Target, the acetolactate synthase small subunit from Bacillota: MEQRHVLSVLVKNSSGVLSRVSGLFSRRGYNIDSLTVGRTEDEKISRMTIAIVGDNDTLEQVKKQLDKLEDVIKVIDLKNGNSVYRELVLIKVKADAEKRAAINEIVTIFRSKIIDVSVDTLTIELTGDESKISALIKLMEEYGVQELVRTGVTALERGDKTIRSH

Starting minibinder: ESLLERLIRKAEIFAKVLKDNNGINISIKVISDNTLEVTISTPNKTVSRKFPFNEDDDDEMLDRFEKLIFELLKEVLQ

All structures and binding changes here are computed by a model, not measured.

## Variant 1

What does Asp20Lys + Phe70Tyr do to the starting binder, whose Asp20 has no steady partner and whose Phe70 rests on target Phe110 and Lys132?

Prediction: The pair is expected to enhance affinity and is carried forward. Lys20 forms a salt bridge with target Glu105, while Tyr70 keeps the ring's contacts and adds Ser131. Either could explain the gain.

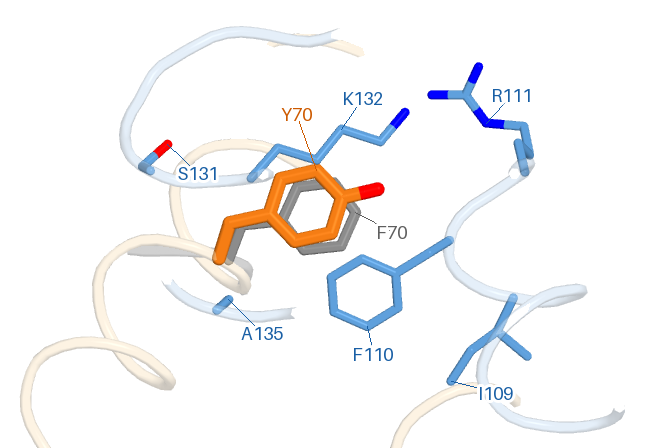
Phe70Tyr near target Phe110, Ser131 and Lys132, with the old side chain gray, the new orange and the target blue. Dashes in these pictures mark polar contacts in a single prediction; the discussion ignores those that don't recur across predictions.

## Variant 2

Binder Asn21 touches target Ala102 and hydrogen-bonds to Glu105 and Tyr143, while Leu77 lies against target Lys138 and Leu139. How does Asn21His + Leu77Pro compare with the best design so far?

Prediction: It is expected to be a weaker binder. His21 keeps the Glu105 bond but loses Tyr143. Pro77 only grazes Lys138 and probably disturbs its own helix.

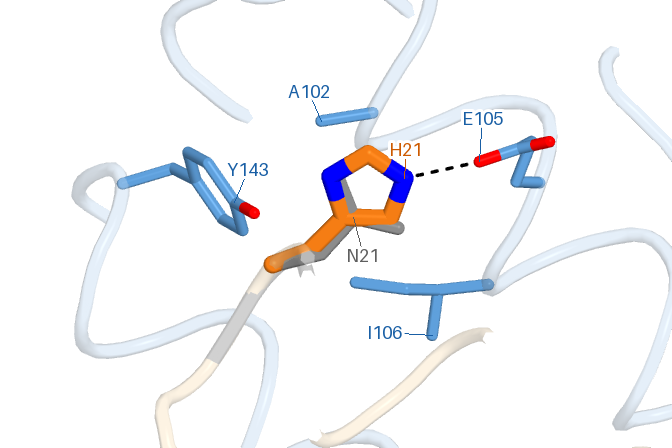
Asn21His beside target Ala102, Glu105 and Tyr143.

## Variant 3

What about Tyr70Phe + Leu73Phe, where binder Tyr70 meets target Phe110, Ser131 and Lys132, and Leu73 skims target Phe110 and Ala135?

Prediction: This is expected to reduce affinity sharply. Both rings contact Ala135, and Phe70 retains the tyrosine's partners, so the contacts do not explain the drop.

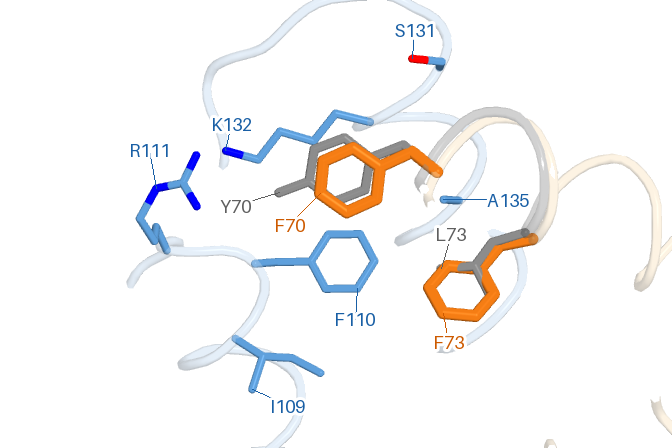
Tyr70Phe + Leu73Phe near target Phe110 and Ala135.

## Variant 4

Binder Leu18 nestles against target Ile109 and Leu139, and binder Leu77 against Lys138 and Leu139. What follows from Leu18Asn + Leu77Gln?

Prediction: A much weaker binder is expected, with no reliable placement on the target. Replacing two leucines with polar amides probably costs hydrophobic packing.

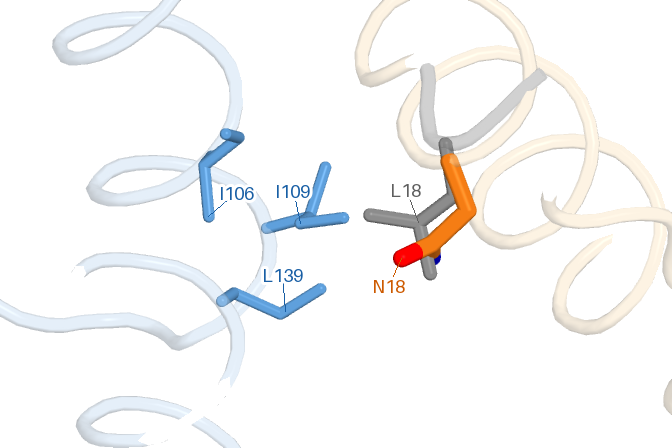
Leu18Asn overlaid on the earlier pose, near target Ile109 and Leu139.

## Variant 5

How does Glu66Ala + Leu77Phe fare, given binder Glu66's salt bridge to target Arg111 and Leu77's contacts with target Lys138 and Leu139?

Prediction: It is expected to reduce affinity greatly, and the bound arrangement is uncertain. The lost charge, the bulkier ring or both may be responsible.

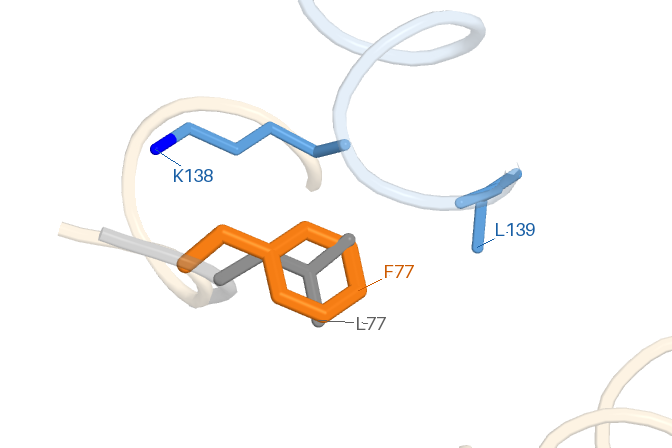
Leu77Phe overlaid on the earlier pose, beside target Lys138 and Leu139.

## Variant 6

What if Leu77Met alone changes the binder's leucine facing target Lys138 and Leu139?

Prediction: Affinity is expected to stay about the same, so leucine remains. Methionine reaches both partners, suggesting that a flexible hydrophobic chain can substitute.

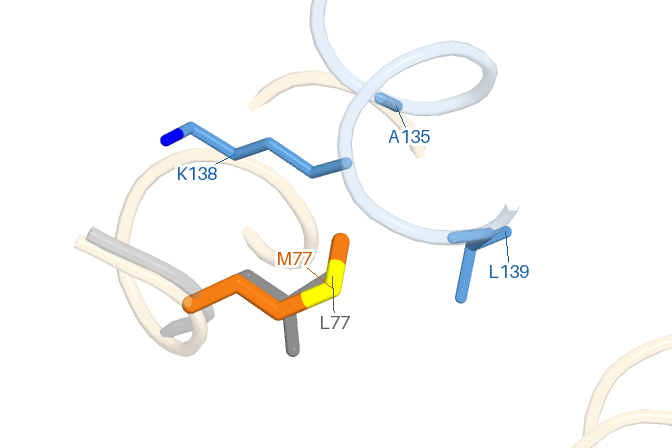
Leu77Met beside target Lys138 and Leu139.

## Variant 7

Binder Val17 sits against target Glu105, Ile106 and Ile109, and binder Tyr70 against Phe110, Ser131 and Lys132. What does Val17Met + Tyr70Gln do?

Prediction: The variant is expected to be a far weaker binder and cannot be placed with confidence. Crowding at 17 or loss of the ring at 70 could be the cause.

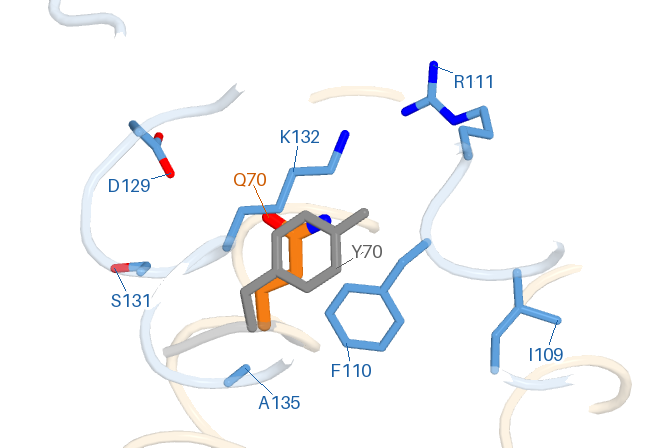
Tyr70Gln near target Phe110, Ser131 and Lys132.

## Variant 8

What comes of Phe14Leu + Glu66Trp, where binder Phe14 touches target Ile109 and Phe110, and Glu66 pairs with target Arg111?

Prediction: A large reduction in affinity is expected. Leu14 keeps only Ile109, and Trp66 merely brushes Ile109 and Arg111. Binder Val17 and Leu18 also leave Ile109, so lost packing may compound the lost salt bridge.

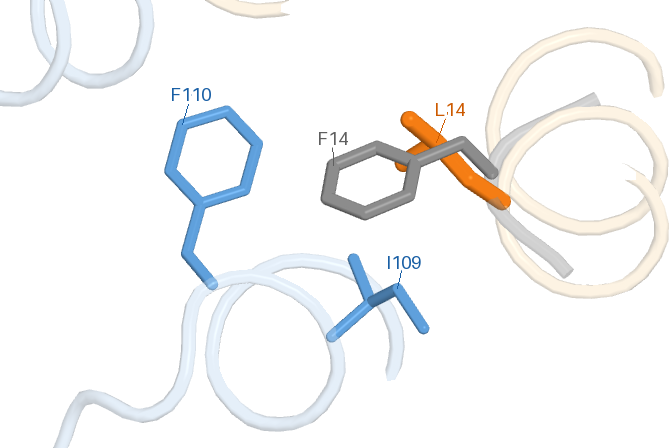
Phe14Leu beside target Ile109 and Phe110.

## Variant 9

How does Tyr70Ile affect the binder, replacing the ring that meets target Phe110, Ser131 and Lys132?

Prediction: It is expected to reduce affinity. Ile70 retains only Lys132, and binder Lys67 loses its salt bridge to target Asp129. The shorter, branched chain probably fills this site poorly.

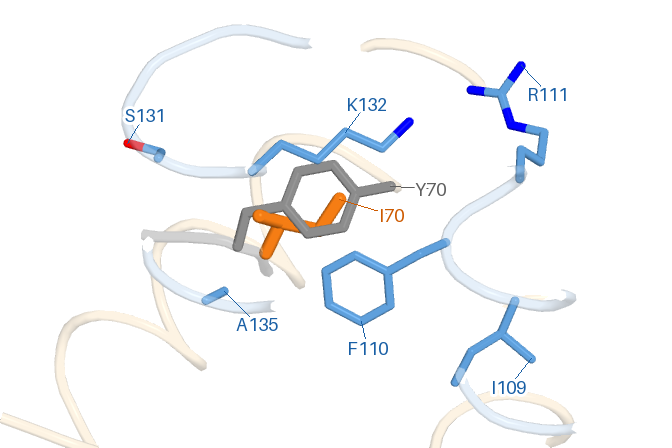
Tyr70Ile near target Phe110 and Lys132.

## Variant 10

Binder Glu66 forms a salt bridge with target Arg111. What happens when Glu66Lys reverses its charge?

Prediction: This mutation is expected to make a much weaker binder. Lys66 finds no steady partner, and the binder shifts, pulling Val17 off target Ile106 and Ile109. Repulsion has probably replaced attraction.

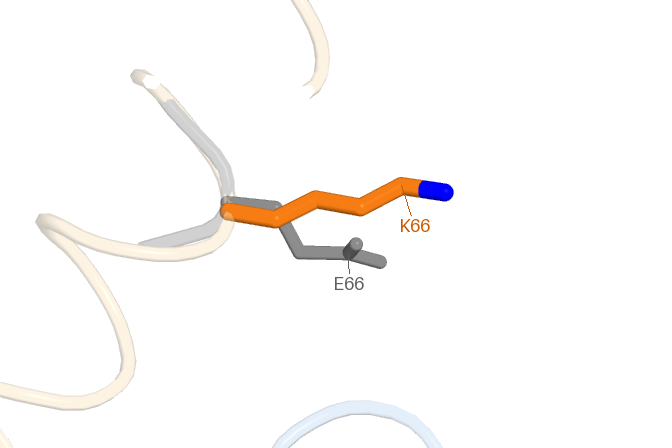
Glu66Lys with the old binder overlaid on the new pose and no target residue close enough to draw.

## Variant 11

What about Asn21Tyr + Tyr70Trp, where binder Asn21 contacts target Ala102, Glu105 and Tyr143, and Tyr70 contacts target Phe110, Ser131 and Lys132?

Prediction: Reduced affinity is expected. Trp70 keeps the same partners. Tyr21 hydrogen-bonds to Glu105 but not Tyr143, and binder Lys20 loses its salt bridge, which may contribute.

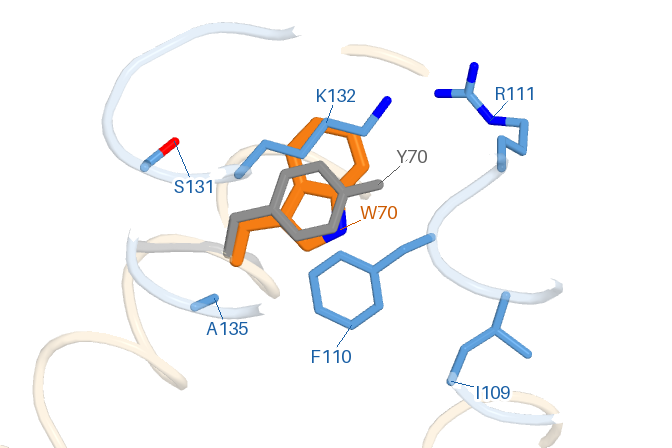
Tyr70Trp against target Phe110, Ser131 and Lys132.

## Variant 12

What does Tyr70Leu do at the binder position facing target Phe110, Ser131 and Lys132?

Prediction: It is expected to reduce affinity greatly. Leu70 still touches all three, though binder Phe14 leaves Phe110. A broad ring seems preferred, but the contacts do not explain why leucine fares worse than isoleucine.

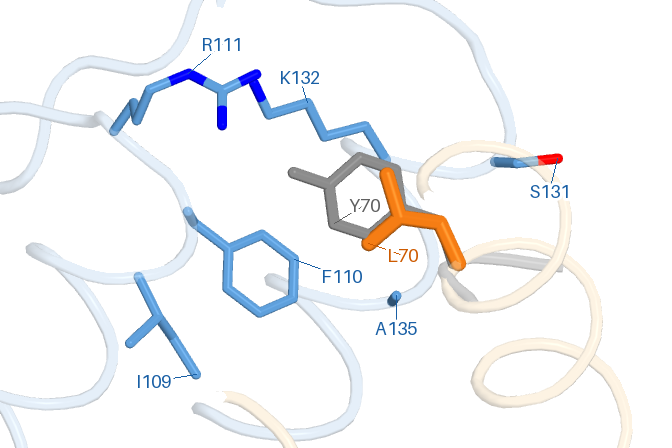
Tyr70Leu against target Phe110, Ser131 and Lys132.

## Variant 13

Binder Phe14 leans on target Ile109 and Phe110. How does Phe14Leu fare alone?

Prediction: A weaker binder is expected. Leu14 reaches only Ile109, probably covering less hydrophobic surface. The loss is milder than in variant 8, suggesting that Glu66Trp added harm there.

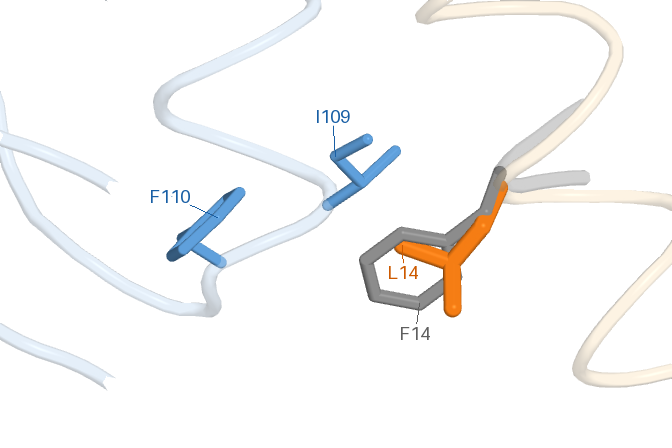
Phe14Leu near target Ile109 and Phe110.

## Variant 14

Binder Asn22 touches target Leu139 and hydrogen-bonds to Glu142. What follows from Asn22Phe?

Prediction: A stronger binder is expected, and it becomes the best design so far. Phe22 settles among target Ile106, Leu139, Glu142 and Tyr143. Filling this largely hydrophobic site apparently outweighs losing several contacts, including hydrogen bonds to Glu142 and Tyr143.

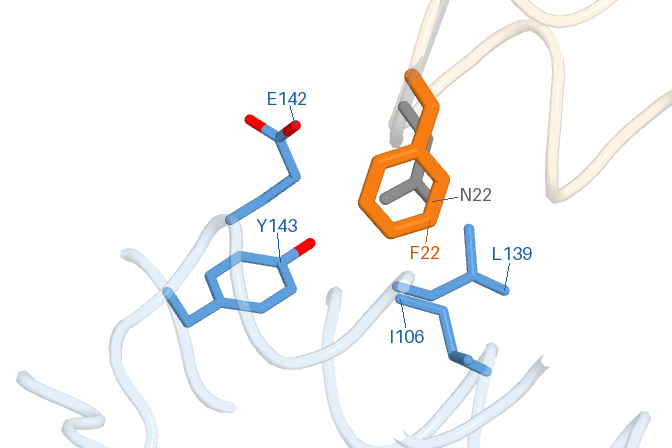
Asn22Phe among target Ile106, Leu139, Glu142 and Tyr143.

## Variant 15

What does Lys74Ala + Gln78Asn do, when binder Lys74 touches target Ser134 and forms a salt bridge with Glu130, and Gln78 has no steady target partner?

Prediction: The pair is expected to enhance affinity and is kept. Ala74 meets target Ser131, Asn78 grazes target Lys138, and binder Tyr70 gains a hydrogen bond to the target's Ile109 backbone. A smaller residue at 74 may let the helix seat better, though neither mutation is tested alone.

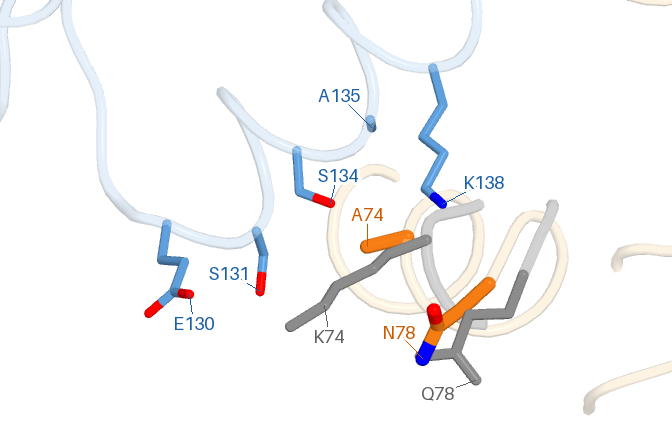
Lys74Ala + Gln78Asn near target Glu130, Ser131 and Lys138.

## Variant 16

Binder Phe14 now rests on target Ile109, and Ala74 on target Ser131. What comes of Phe14Asn + Ala74Met?

Prediction: Together they are expected to reduce affinity. Met74 reaches target Ser134, Ala135 and Lys138, but Asn14 scarcely meets Ile109 and binder Tyr70 loses its hydrogen bond. Either the missing ring or the added bulk could be responsible.

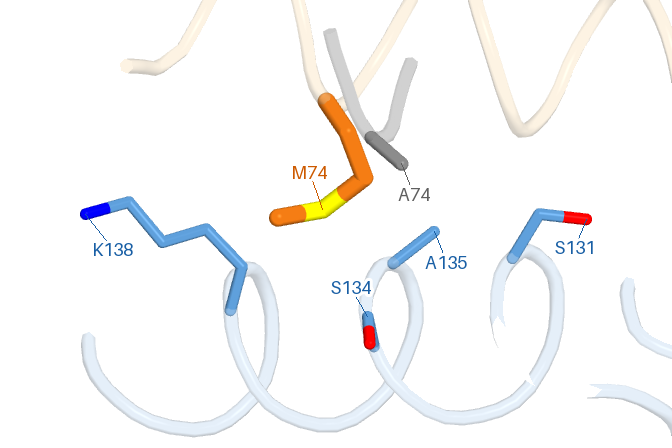
Ala74Met near target Ser134, Ala135 and Lys138.

## Variant 17

How does Lys10Val + Leu62Gln fare, changing two binder residues without steady target contacts?

Prediction: Affinity is expected to be essentially unchanged, and neither mutation is kept. Val10 stays clear, Gln62 skims target Arg111, and binder Asp63 gains a salt bridge to that arginine. Both mutated positions seem peripheral.

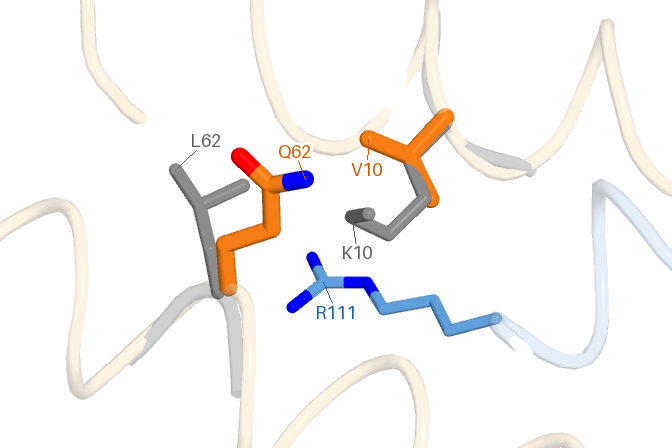
Lys10Val + Leu62Gln with target Arg111.

## Variant 18

Binder Leu4 lacks a steady target contact, while Lys67 pairs with target Asp129. What does Leu4Met + Lys67Glu do?

Prediction: Similar affinity is expected, so the best design so far stands. Met4 has no steady partner, and Glu67 just reaches target Arg86. A new salt bridge from binder Asp63 to target Arg111 may offset the lost one.

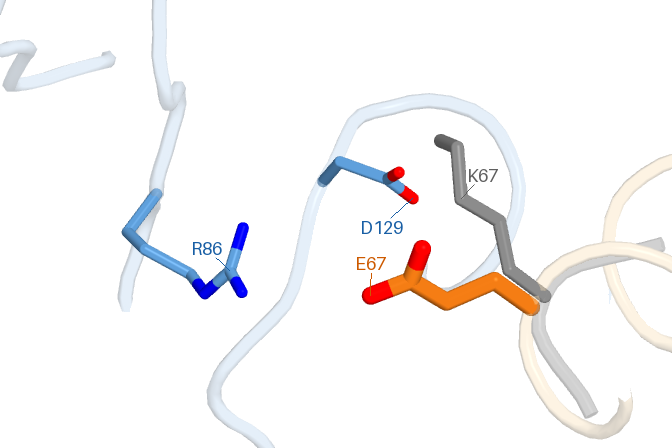
Lys67Glu near target Arg86 and Asp129.

## What does this target want from a binder?

The overall best design carries Asp20Lys + Asn22Phe + Phe70Tyr + Lys74Ala + Gln78Asn. It has a confidently modelled interface and is expected to be a much stronger binder than the start.

Final sequence: ESLLERLIRKAEIFAKVLKKNFGINISIKVISDNTLEVTISTPNKTVSRKFPFNEDDDDEMLDRFEKLIYELLAEVLN

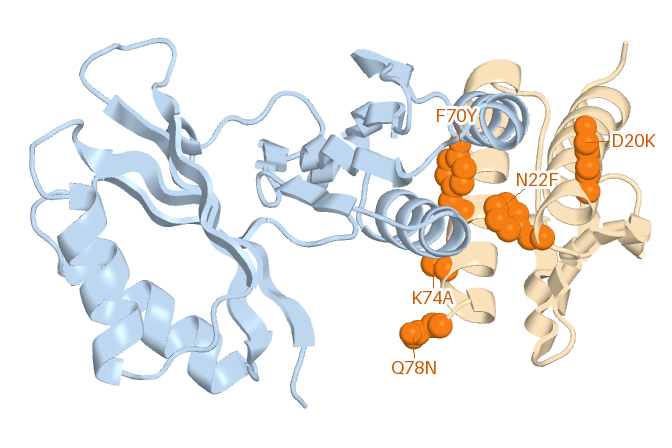
The final complex, with the target pale blue, the binder pale orange and side chains that differ from the start as orange spheres.

On the binder's first helix, the predictions favor a hydrophobic face: Phe14, Val17 and Leu18 around target Ile109, and Phe22 among target Ile106, Leu139 and Tyr143. Alongside, binder Lys20 and Asn21 offer a positive charge and a hydrogen bond to target Glu105.

On the second helix, they favor an acid at 66 facing target Arg111, tyrosine at 70 against target Phe110 and Lys132, probably a small residue at 74, and leucine or methionine at 77 against target Lys138 and Leu139.

They disfavor a positive charge at 66 and aliphatic replacements for the rings at 14 and 70. Paired mutations also argue, less firmly, against polar residues at 18 and 77, proline at 77, and rings at 21 and 73.